The target was a CHY-type domain-containing protein, possibly a single domain of it. Its site consisted largely of loops flanked by helices, mixing hydrophobic side chains, charged groups and accessible backbone.

Target: MPTIQGFPIDDETRCIHYQQEIDVVAIQFACCGQFYPCYKCHAESVGHEIKTWPKSEFGANAIYCGKCRKTMAISDYLEKGECTHCGTRFNPGCARHYHIYFDV

Starting 80-residue minibinder: QSREERNERRLRRLEEAVARGEATLEDARRLIREMAEENRREGRPNDKEDKRFYQRLVDALARNGLSGRAVARMDDREGP

The two are predicted to dock like this:
Amino acid sequence: MPTIQGFPIDDETRCIHYQQEIDVVAIQFACCGQFYPCYKCHAESVGHEIKTWPKSEFGANAIYCGKCRKTMAISDYLEKGECTHCGTRFNPGCARHYHIYFDV
Amino acid sequence: QSREERNERRLRRLEEAVARGEATLEDARRLIREMAEENRREGRPNDKEDKRFYQRLVDALARNGLSGRAVARMDDREGP
């Protein structure tokens, strides 16, 4: 299981920035390979620029589900907005930020 | 002493240690986690005051070179 960096406030990856019941995702960043609850957590933790995942790498298991603690592919996350393992729905507002993490 | 007074004292102590080079990023992460766990045990959601404490600590880390830059807050309802 990956270590969640940044500033999580519980075991389900809610962080100091996003604390709704459905804020249970963490993302592996292409630039450093570490998992953060959100891009703000990343920016506050590191001094380097974000690199997005290229489309050729959307098969990577870079999406962590805070509910079941399993990872899933980027392509499934972008398509479904829910965990492929446990079915928990992620915050639909995450879709406004996909371009921060992925080349979409 | 009140929760606010306790948290203010803990935060001041950690800020001073950060300024002296005696505290780490992990110490700050631990304090944030402890504050949030205390809220959960007491059935209290994190509120606007707790968010101010978190932001103040992140700002102190950034000022002392222990983290990246502080980020302007966005509406929590947008999602990660």
């Amino acid at each position: 299981m990956p270590t969640i960096q940044g500033f999580p406030i519980d075991d389900e990856t809610r962080c100091i920035h996003y604390q709704q019941e459905i804020d249970v995702v963490a993302i592996q960043f292409a630039c450093c390979g570490q998992f953060y609850p959100c891009y703000k957590c990343h920016a506050e933790s590191v001094g380097h620029e974000i690199k997005t995942w290229p489309k050729s790498e959307f098969g990577a298991n870079a999406i962590y589900c805070g509910k079941c603690r399993k990872t899933m592919a980027i392509s499934d996350y972008l398509e479904k907005g829910e965990c492929t393992h446990c079915g928990t729905r992620f915050n639909p507002g995450c879709a406004r930020h996909y371009h921060i993490y992925f080349d979409v | 002493q009140s929760r606010e007074e306790r948290n203010e004292r803990r935060l001041r102590r950690l800020e001073e240690a950060v300024a002296r080079g005696e505290a780490t990023l992990e110490d700050a992460r631990r304090l944030i986690r402890e504050m949030a766990e205390e809220n959960r045990r007491e059935g209290r959601p994190n509120d606007k005051e707790d968010k101010r404490f978190y932001q103040r600590l992140v700002d102190a880390l950034a000022r002392n070179g222990l983290s990246g830059r502080a980020v302007a807050r966005m509406d929590d309802r947008e999602g990660p």

The binder's second and third helices covered target Phe7, Ile9 and Ile16, while its tail ran past target Glu44 and ended near target Tyr18 and His97. All structures and outcomes here came from computational predictions of the interface, not from measurements.

## Trial 1: positions 51 and 74

The binder edits were lysine 51 to arginine and methionine 74 to glutamate. Lys51, on helix 3, had grazed target Ile16 and Gln19; Met74, in the tail, had rested against target Tyr39 and Lys40. Predicted affinity decreased sharply. No reliable pose emerged, though losing methionine's nonpolar packing may have contributed.

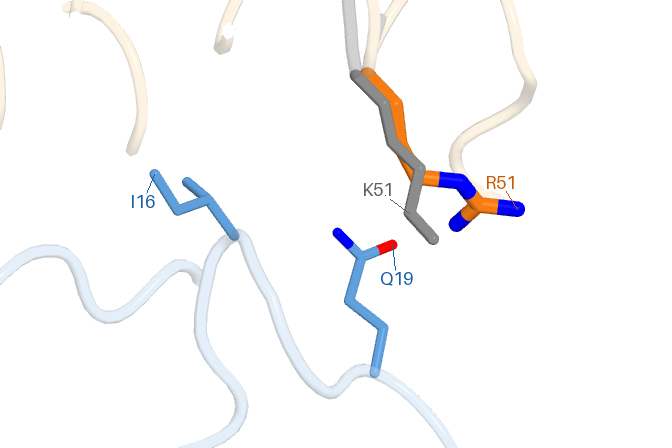
Lysine 51 to arginine, overlaid on the baseline pose, with the old side chain gray, the new orange, and target Ile16 and Gln19 blue. These views use one predicted model apiece and draw its polar contacts as dashes; a bond that most other predictions lack is treated as absent in the text.

## Trial 2: positions 33, 54 and 67

Next came arginine 33 to asparagine, tyrosine 54 to methionine and serine 67 to histidine. Arg33 had formed a salt bridge with target Asp11, Tyr54 had contacted target Ile16, and Ser67 had hydrogen-bonded to target Glu44's backbone. The set was computed to be strongly unfavorable. Its placement was uncertain, perhaps partly because neutral asparagine could not keep the salt bridge.

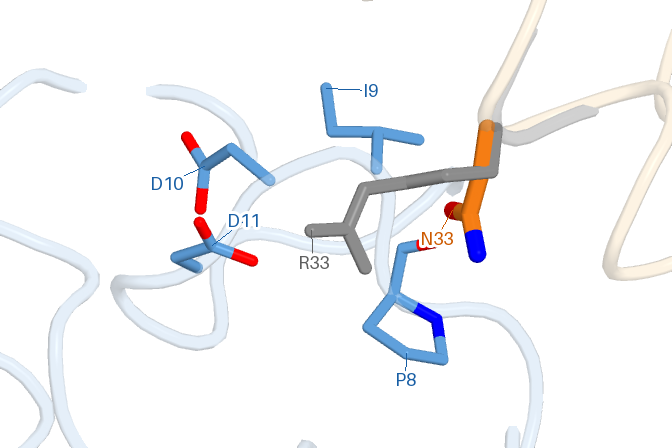
Arginine 33 to asparagine, overlaid on the baseline pose near target Ile9, Asp10 and Asp11.

## Trial 3: positions 40 and 78

This trial paired arginine 40 to lysine with glutamate 78 to glutamine. Arg40 had hydrogen-bonded to target Ile9's backbone, and Glu78 to target His97. Predicted affinity hardly moved, and the baseline stayed. Lys40 only brushed target Asp10, while Gln78 lay against target Arg96 and His97, its backbone bonding to target Asn91. Gains and losses may have cancelled.

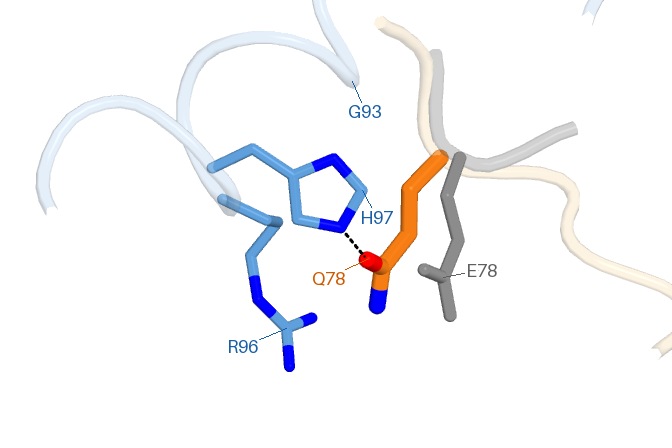
Glutamate 78 to glutamine beside target Gly93, Arg96 and His97.

## Trial 4: positions 36 and 46

Alanine 36 to valine accompanied asparagine 46 to phenylalanine. Ala36, on helix 2, had sat against target Ile9; the loop residue Asn46 had skimmed target Ile9 and Gln19. The result was a far poorer predicted binder. Phe46 reached target Ile9, Ile16 and Gln19, but binder Leu25 lost target Phe7, and binder Arg29 lost target Ile4 and Gln5. Valine, still against target Ile9, may have nudged the helix with its extra bulk.

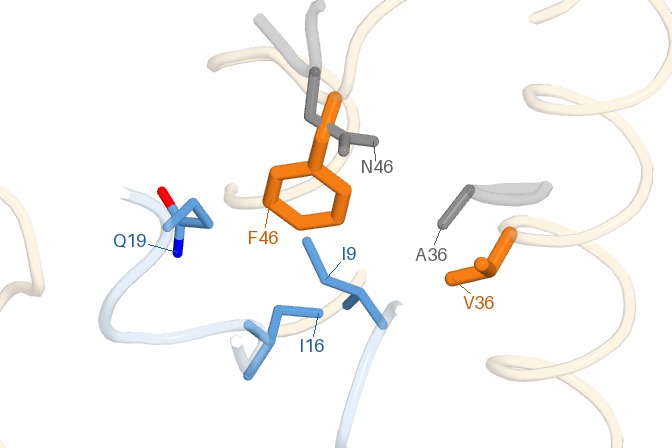
Asparagine 46 to phenylalanine and alanine 36 to valine, with target Ile9, Ile16 and Gln19.

## Trial 5: positions 54 and 76

The edits were tyrosine 54 to leucine, beside target Ile16, and aspartate 76 to phenylalanine, where the tail's backbone had bonded to target Gln20. Together they were expected to hurt badly. Without a dependable pose, contacts could not explain why.

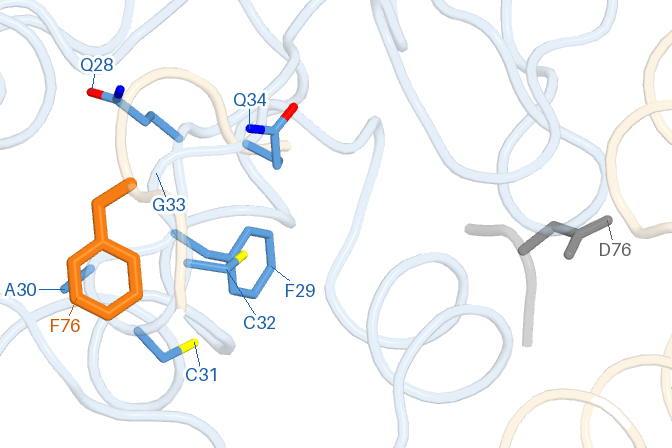
Aspartate 76 to phenylalanine, overlaid on the baseline pose, with target Gln28 through Gln34.

## Trial 6: positions 32 and 55

Isoleucine 32 to leucine came with glutamine 55 to asparagine. Ile32 had touched target Phe7 and Ile16, whereas Gln55 had no consistent partner. Predicted affinity decreased steeply, and the binder's position became uncertain. Both edits kept their chemical class, so side-chain shape may have mattered.

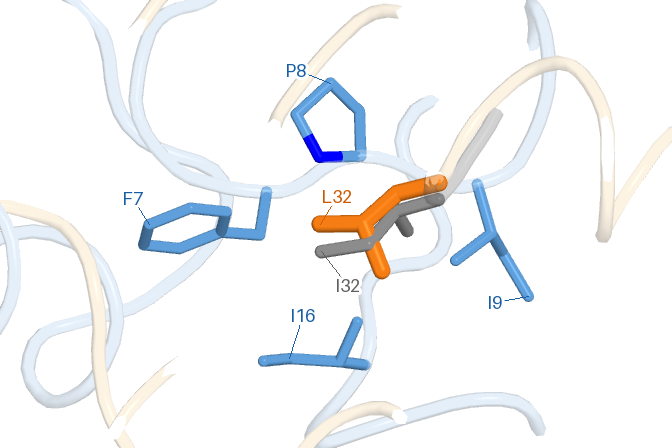
Isoleucine 32 to leucine, overlaid on the baseline pose near target Phe7 and Ile16.

## Trial 7: positions 54, 61 and 78

This trial combined tyrosine 54 to glutamine, leucine 61 to methionine and glutamate 78 to asparagine. The originals had contacted target Ile16, Phe7 and His97, respectively. The combination was computed to be highly unfavorable. No pose was trustworthy; poorer cover of the target's hydrophobic patch was one possible cause.

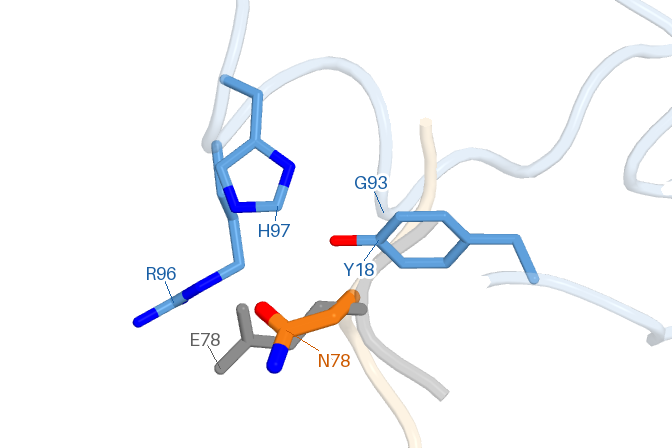
Glutamate 78 to asparagine, with target Tyr18, Arg96 and His97.

## Trial 8: positions 54 and 78

Tyrosine 54 to alanine and glutamate 78 to aspartate shortened the side chains facing target Ile16 and His97. This made a much poorer predicted binder, with no settled pose. Repeated losses on replacing Tyr54 suggested that its ring mattered, although it was never edited alone.

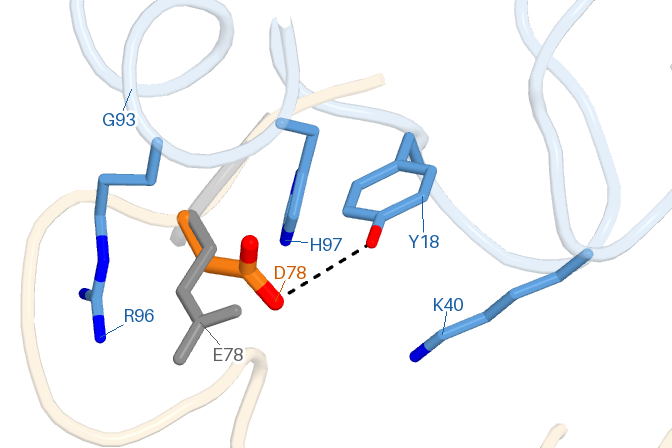
Glutamate 78 to aspartate, with target Tyr18, Lys40, Arg96 and His97.

## Trial 9: positions 32 and 78

Isoleucine 32 to leucine, over target Phe7 and Ile16, was now paired with glutamate 78 to histidine, next to target His97. Predicted affinity decreased. Leu32 kept both partners, and His78 met target Gly93, Arg96 and His97 without the old hydrogen bond. Binder Arg29 also lost contacts with target Ile4, Gln5 and Phe7, so either end of the interface could have been responsible.

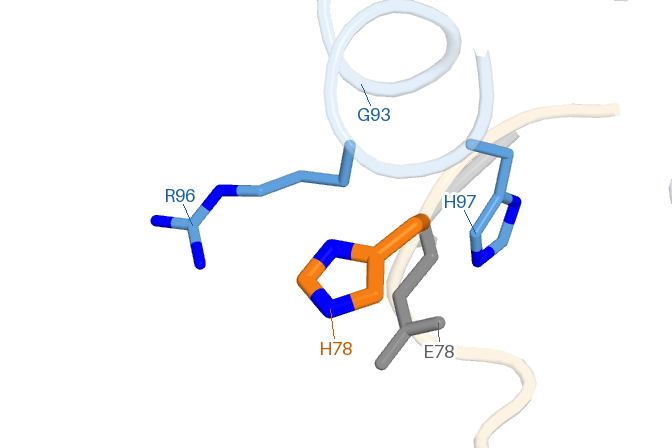
Glutamate 78 to histidine beside target Gly93, Arg96 and His97.

## Trial 10: positions 46, 55 and 80

The edits were asparagine 46 to phenylalanine, glutamine 55 to tyrosine and proline 80 to lysine. Asn46 and Gln55 had made little contact, while the terminal Pro80 had nestled among target Tyr18, Asp23, Val25, Cys38 and Cys94. Predicted affinity increased, and all three edits entered the baseline.

Lys80 hydrogen-bonded to the backbone of target Thr13, Asp23, Val25 and Pro37, plausibly because its flexible chain brought a charged amine within reach of carbonyl oxygens. Tyr55 bonded to target Glu44, and Phe46 covered target Ile9, Ile16 and Gln19. No edit could be credited alone, but Phe46's presence here pointed toward Val36 as the trouble in trial 4.

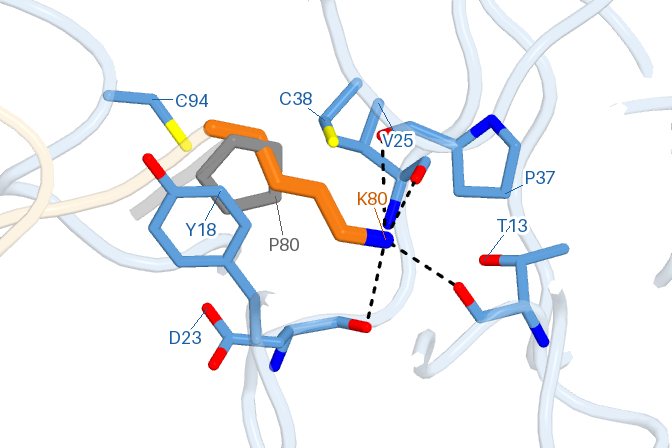
Proline 80 to lysine among target Thr13, Tyr18, Asp23, Val25 and Pro37.

## Trial 11: positions 25, 46 and 76

The new baseline received leucine 25 to glutamate, phenylalanine 46 to tyrosine and aspartate 76 to phenylalanine. Leu25 had touched target Phe7 and Ser45, Phe46 had lain over target Ile16, and Asp76 had by now formed a salt bridge with target Lys40. These edits were expected to hurt severely. The pose was unresolved; placing a charge beside target Phe7 and removing the bridge were both plausible costs.

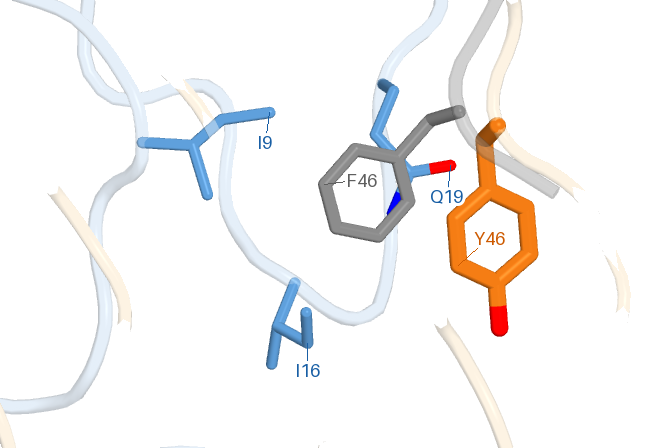
Phenylalanine 46 to tyrosine, overlaid on the baseline pose near target Ile9, Ile16 and Gln19.

## Trial 12: positions 16, 67 and 70

Glutamate 16 to arginine joined serine 67 to alanine and alanine 70 to proline. Glu16, on helix 1, had no regular target partner, and the other two had grazed target Glu44. The set was computed to be about neutral and was not kept. Pro70 leaned on target Glu44, but Ala67 stayed peripheral and Arg16 unengaged, probably leaving the main interface intact.

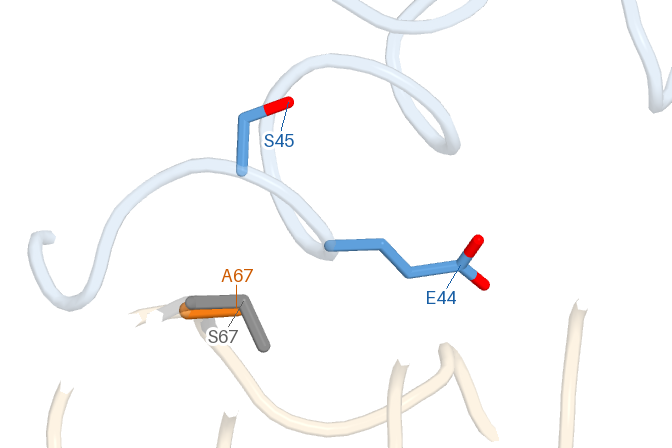
Serine 67 to alanine beside target Glu44 and Ser45.

## Trial 13: positions 25, 33 and 68

Next were leucine 25 to aspartate, arginine 33 to lysine and glycine 68 to lysine. Leu25 had contacted target Phe7, Arg33 had paired with target Asp11, and Gly68 had bonded backbone to backbone with target Glu44 and Ser45. Predicted affinity decreased greatly, with no convincing pose. An acid at position 25 was again suspect, as was losing glycine's flexibility.

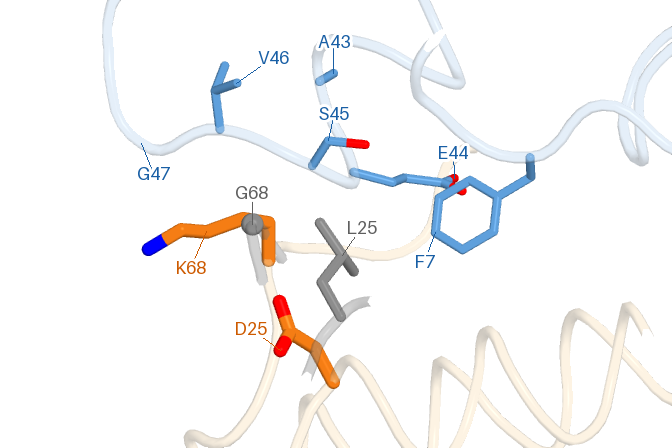
Glycine 68 to lysine and leucine 25 to aspartate, with target Phe7, Glu44 and Ser45.

## Trial 14: positions 29 and 66

Arginine 29 to isoleucine accompanied leucine 66 to tyrosine. Arg29 had hydrogen-bonded to the backbone of target Ile4 and Gly6 and lain along target Phe7; Leu66 had no lasting contact. The variant was a far poorer predicted binder. It could not be placed reliably, perhaps because isoleucine's side chain offered no hydrogen-bond donor.

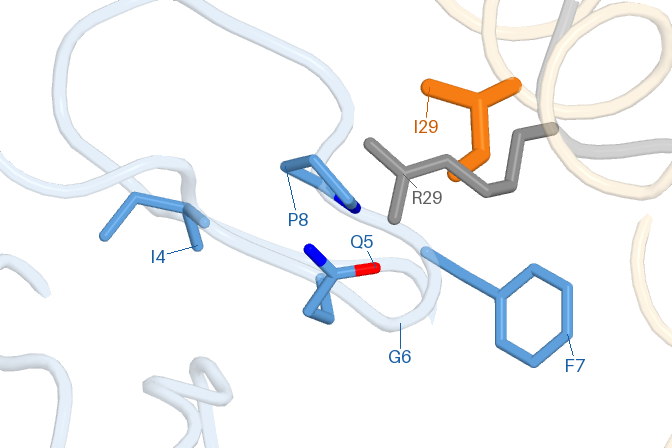
Arginine 29 to isoleucine, overlaid on the baseline pose near target Ile4 through Pro8.

## Trial 15: positions 29, 36 and 66

The edits were arginine 29 to alanine, alanine 36 to valine and leucine 66 to phenylalanine. Arg29 had held the target's N-terminal loop, Ala36 had met target Ile9, and Leu66 had been unengaged. They were computed to be very unfavorable. The binder shifted, putting Ala29 against target Ile16 and Gln19, and Val36 against target Phe7 and Glu44. Losing an anchor while crowding position 36 may have displaced helix 2.

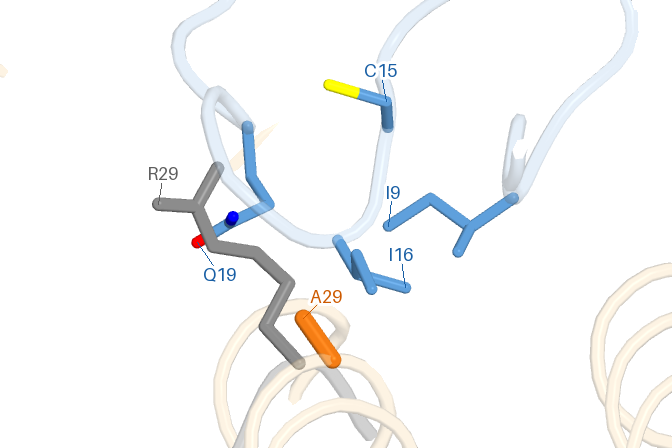
Arginine 29 to alanine, with the old binder overlaid on the new pose near target Ile16 and Gln19.

## Trial 16: positions 29 and 54

Arginine 29 to aspartate came with tyrosine 54 to methionine. Arg29 had gripped the same target loop, while Tyr54 had contacted target Phe7, Ile16 and His17 and hydrogen-bonded to target Glu44. The pair was expected to hurt greatly. Asp29 merely skimmed target Gly6 and Pro8, Met54 retained only target Ile16, and binder Leu25 lost its partners. Both replacements probably lacked the reach and donor groups needed.

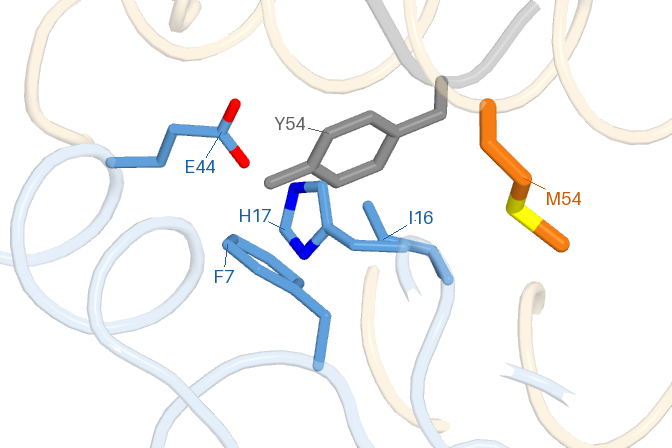
Tyrosine 54 to methionine, with target Phe7, Ile16, His17 and Glu44.

## Trial 17: positions 18 and 78

Valine 18 to isoleucine was paired with glutamate 78 to tyrosine. Val18, on helix 1, had no stable target contact; Glu78 had rested on target Arg96. This gave a better predicted binder, and both edits were kept. Tyr78 lay against target Gly93 and Arg96, hydrogen-bonded to the latter, and bonded through its backbone to target Asn91. Ile18 stayed off the interface, making tyrosine's mix of packing and polarity the likelier, though unproven, explanation.

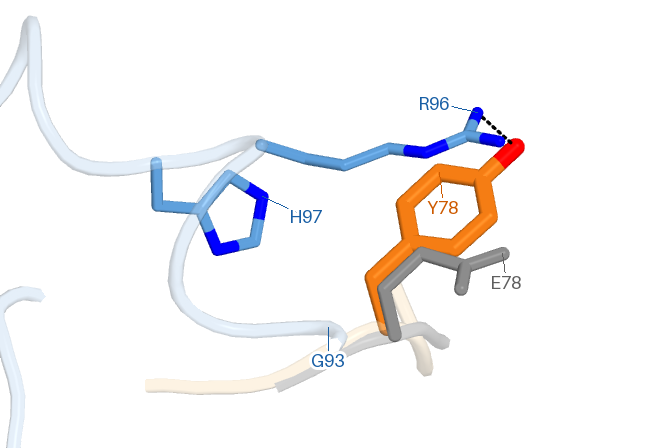
Glutamate 78 to tyrosine beside target Gly93, Arg96 and His97.

## What the predictions favored

The best design came from trial 17 and carried Ile18, Phe46, Tyr55, Tyr78 and Lys80. It was a far better predicted binder than the start, with a confidently modelled interface.

Final sequence: QSREERNERRLRRLEEAIARGEATLEDARRLIREMAEENRREGRPFDKEDKRFYYRLVDALARNGLSGRAVARMDDRYGK

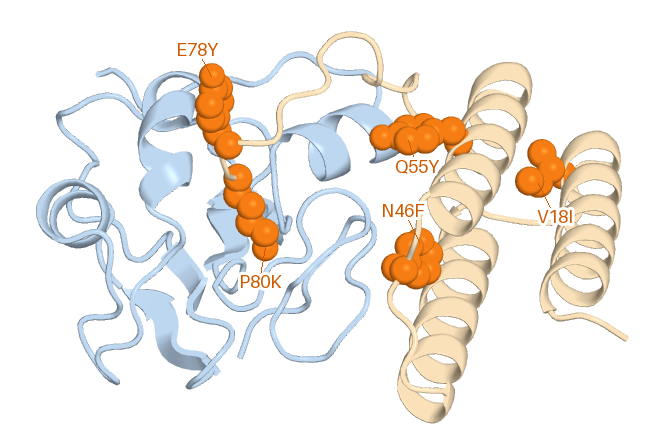
The final complex, with the target pale blue, the binder pale orange, and side chains that differ from the start as orange spheres.

The predictions favored hydrophobic cover for target Phe7, Ile9 and Ile16, supplied by binder Leu25, Ile32, a small Ala36, and aromatic Phe46 and Tyr54, the last also bonding to target Glu44. Around that patch they favored long donors: binder Arg29 and Arg40 for the target's backbone, and Arg33 for target Asp11. In the binder's tail, they favored tyrosine at 78 against target Arg96 and lysine at 80 among target backbone carbonyls.

Designs with acids at binder position 25, valine at 36, leucine at 32, or replacements for Arg29, Arg33 or Tyr54 were consistently poorer predicted binders. Those looked like the edits to avoid, although each was only seen alongside others.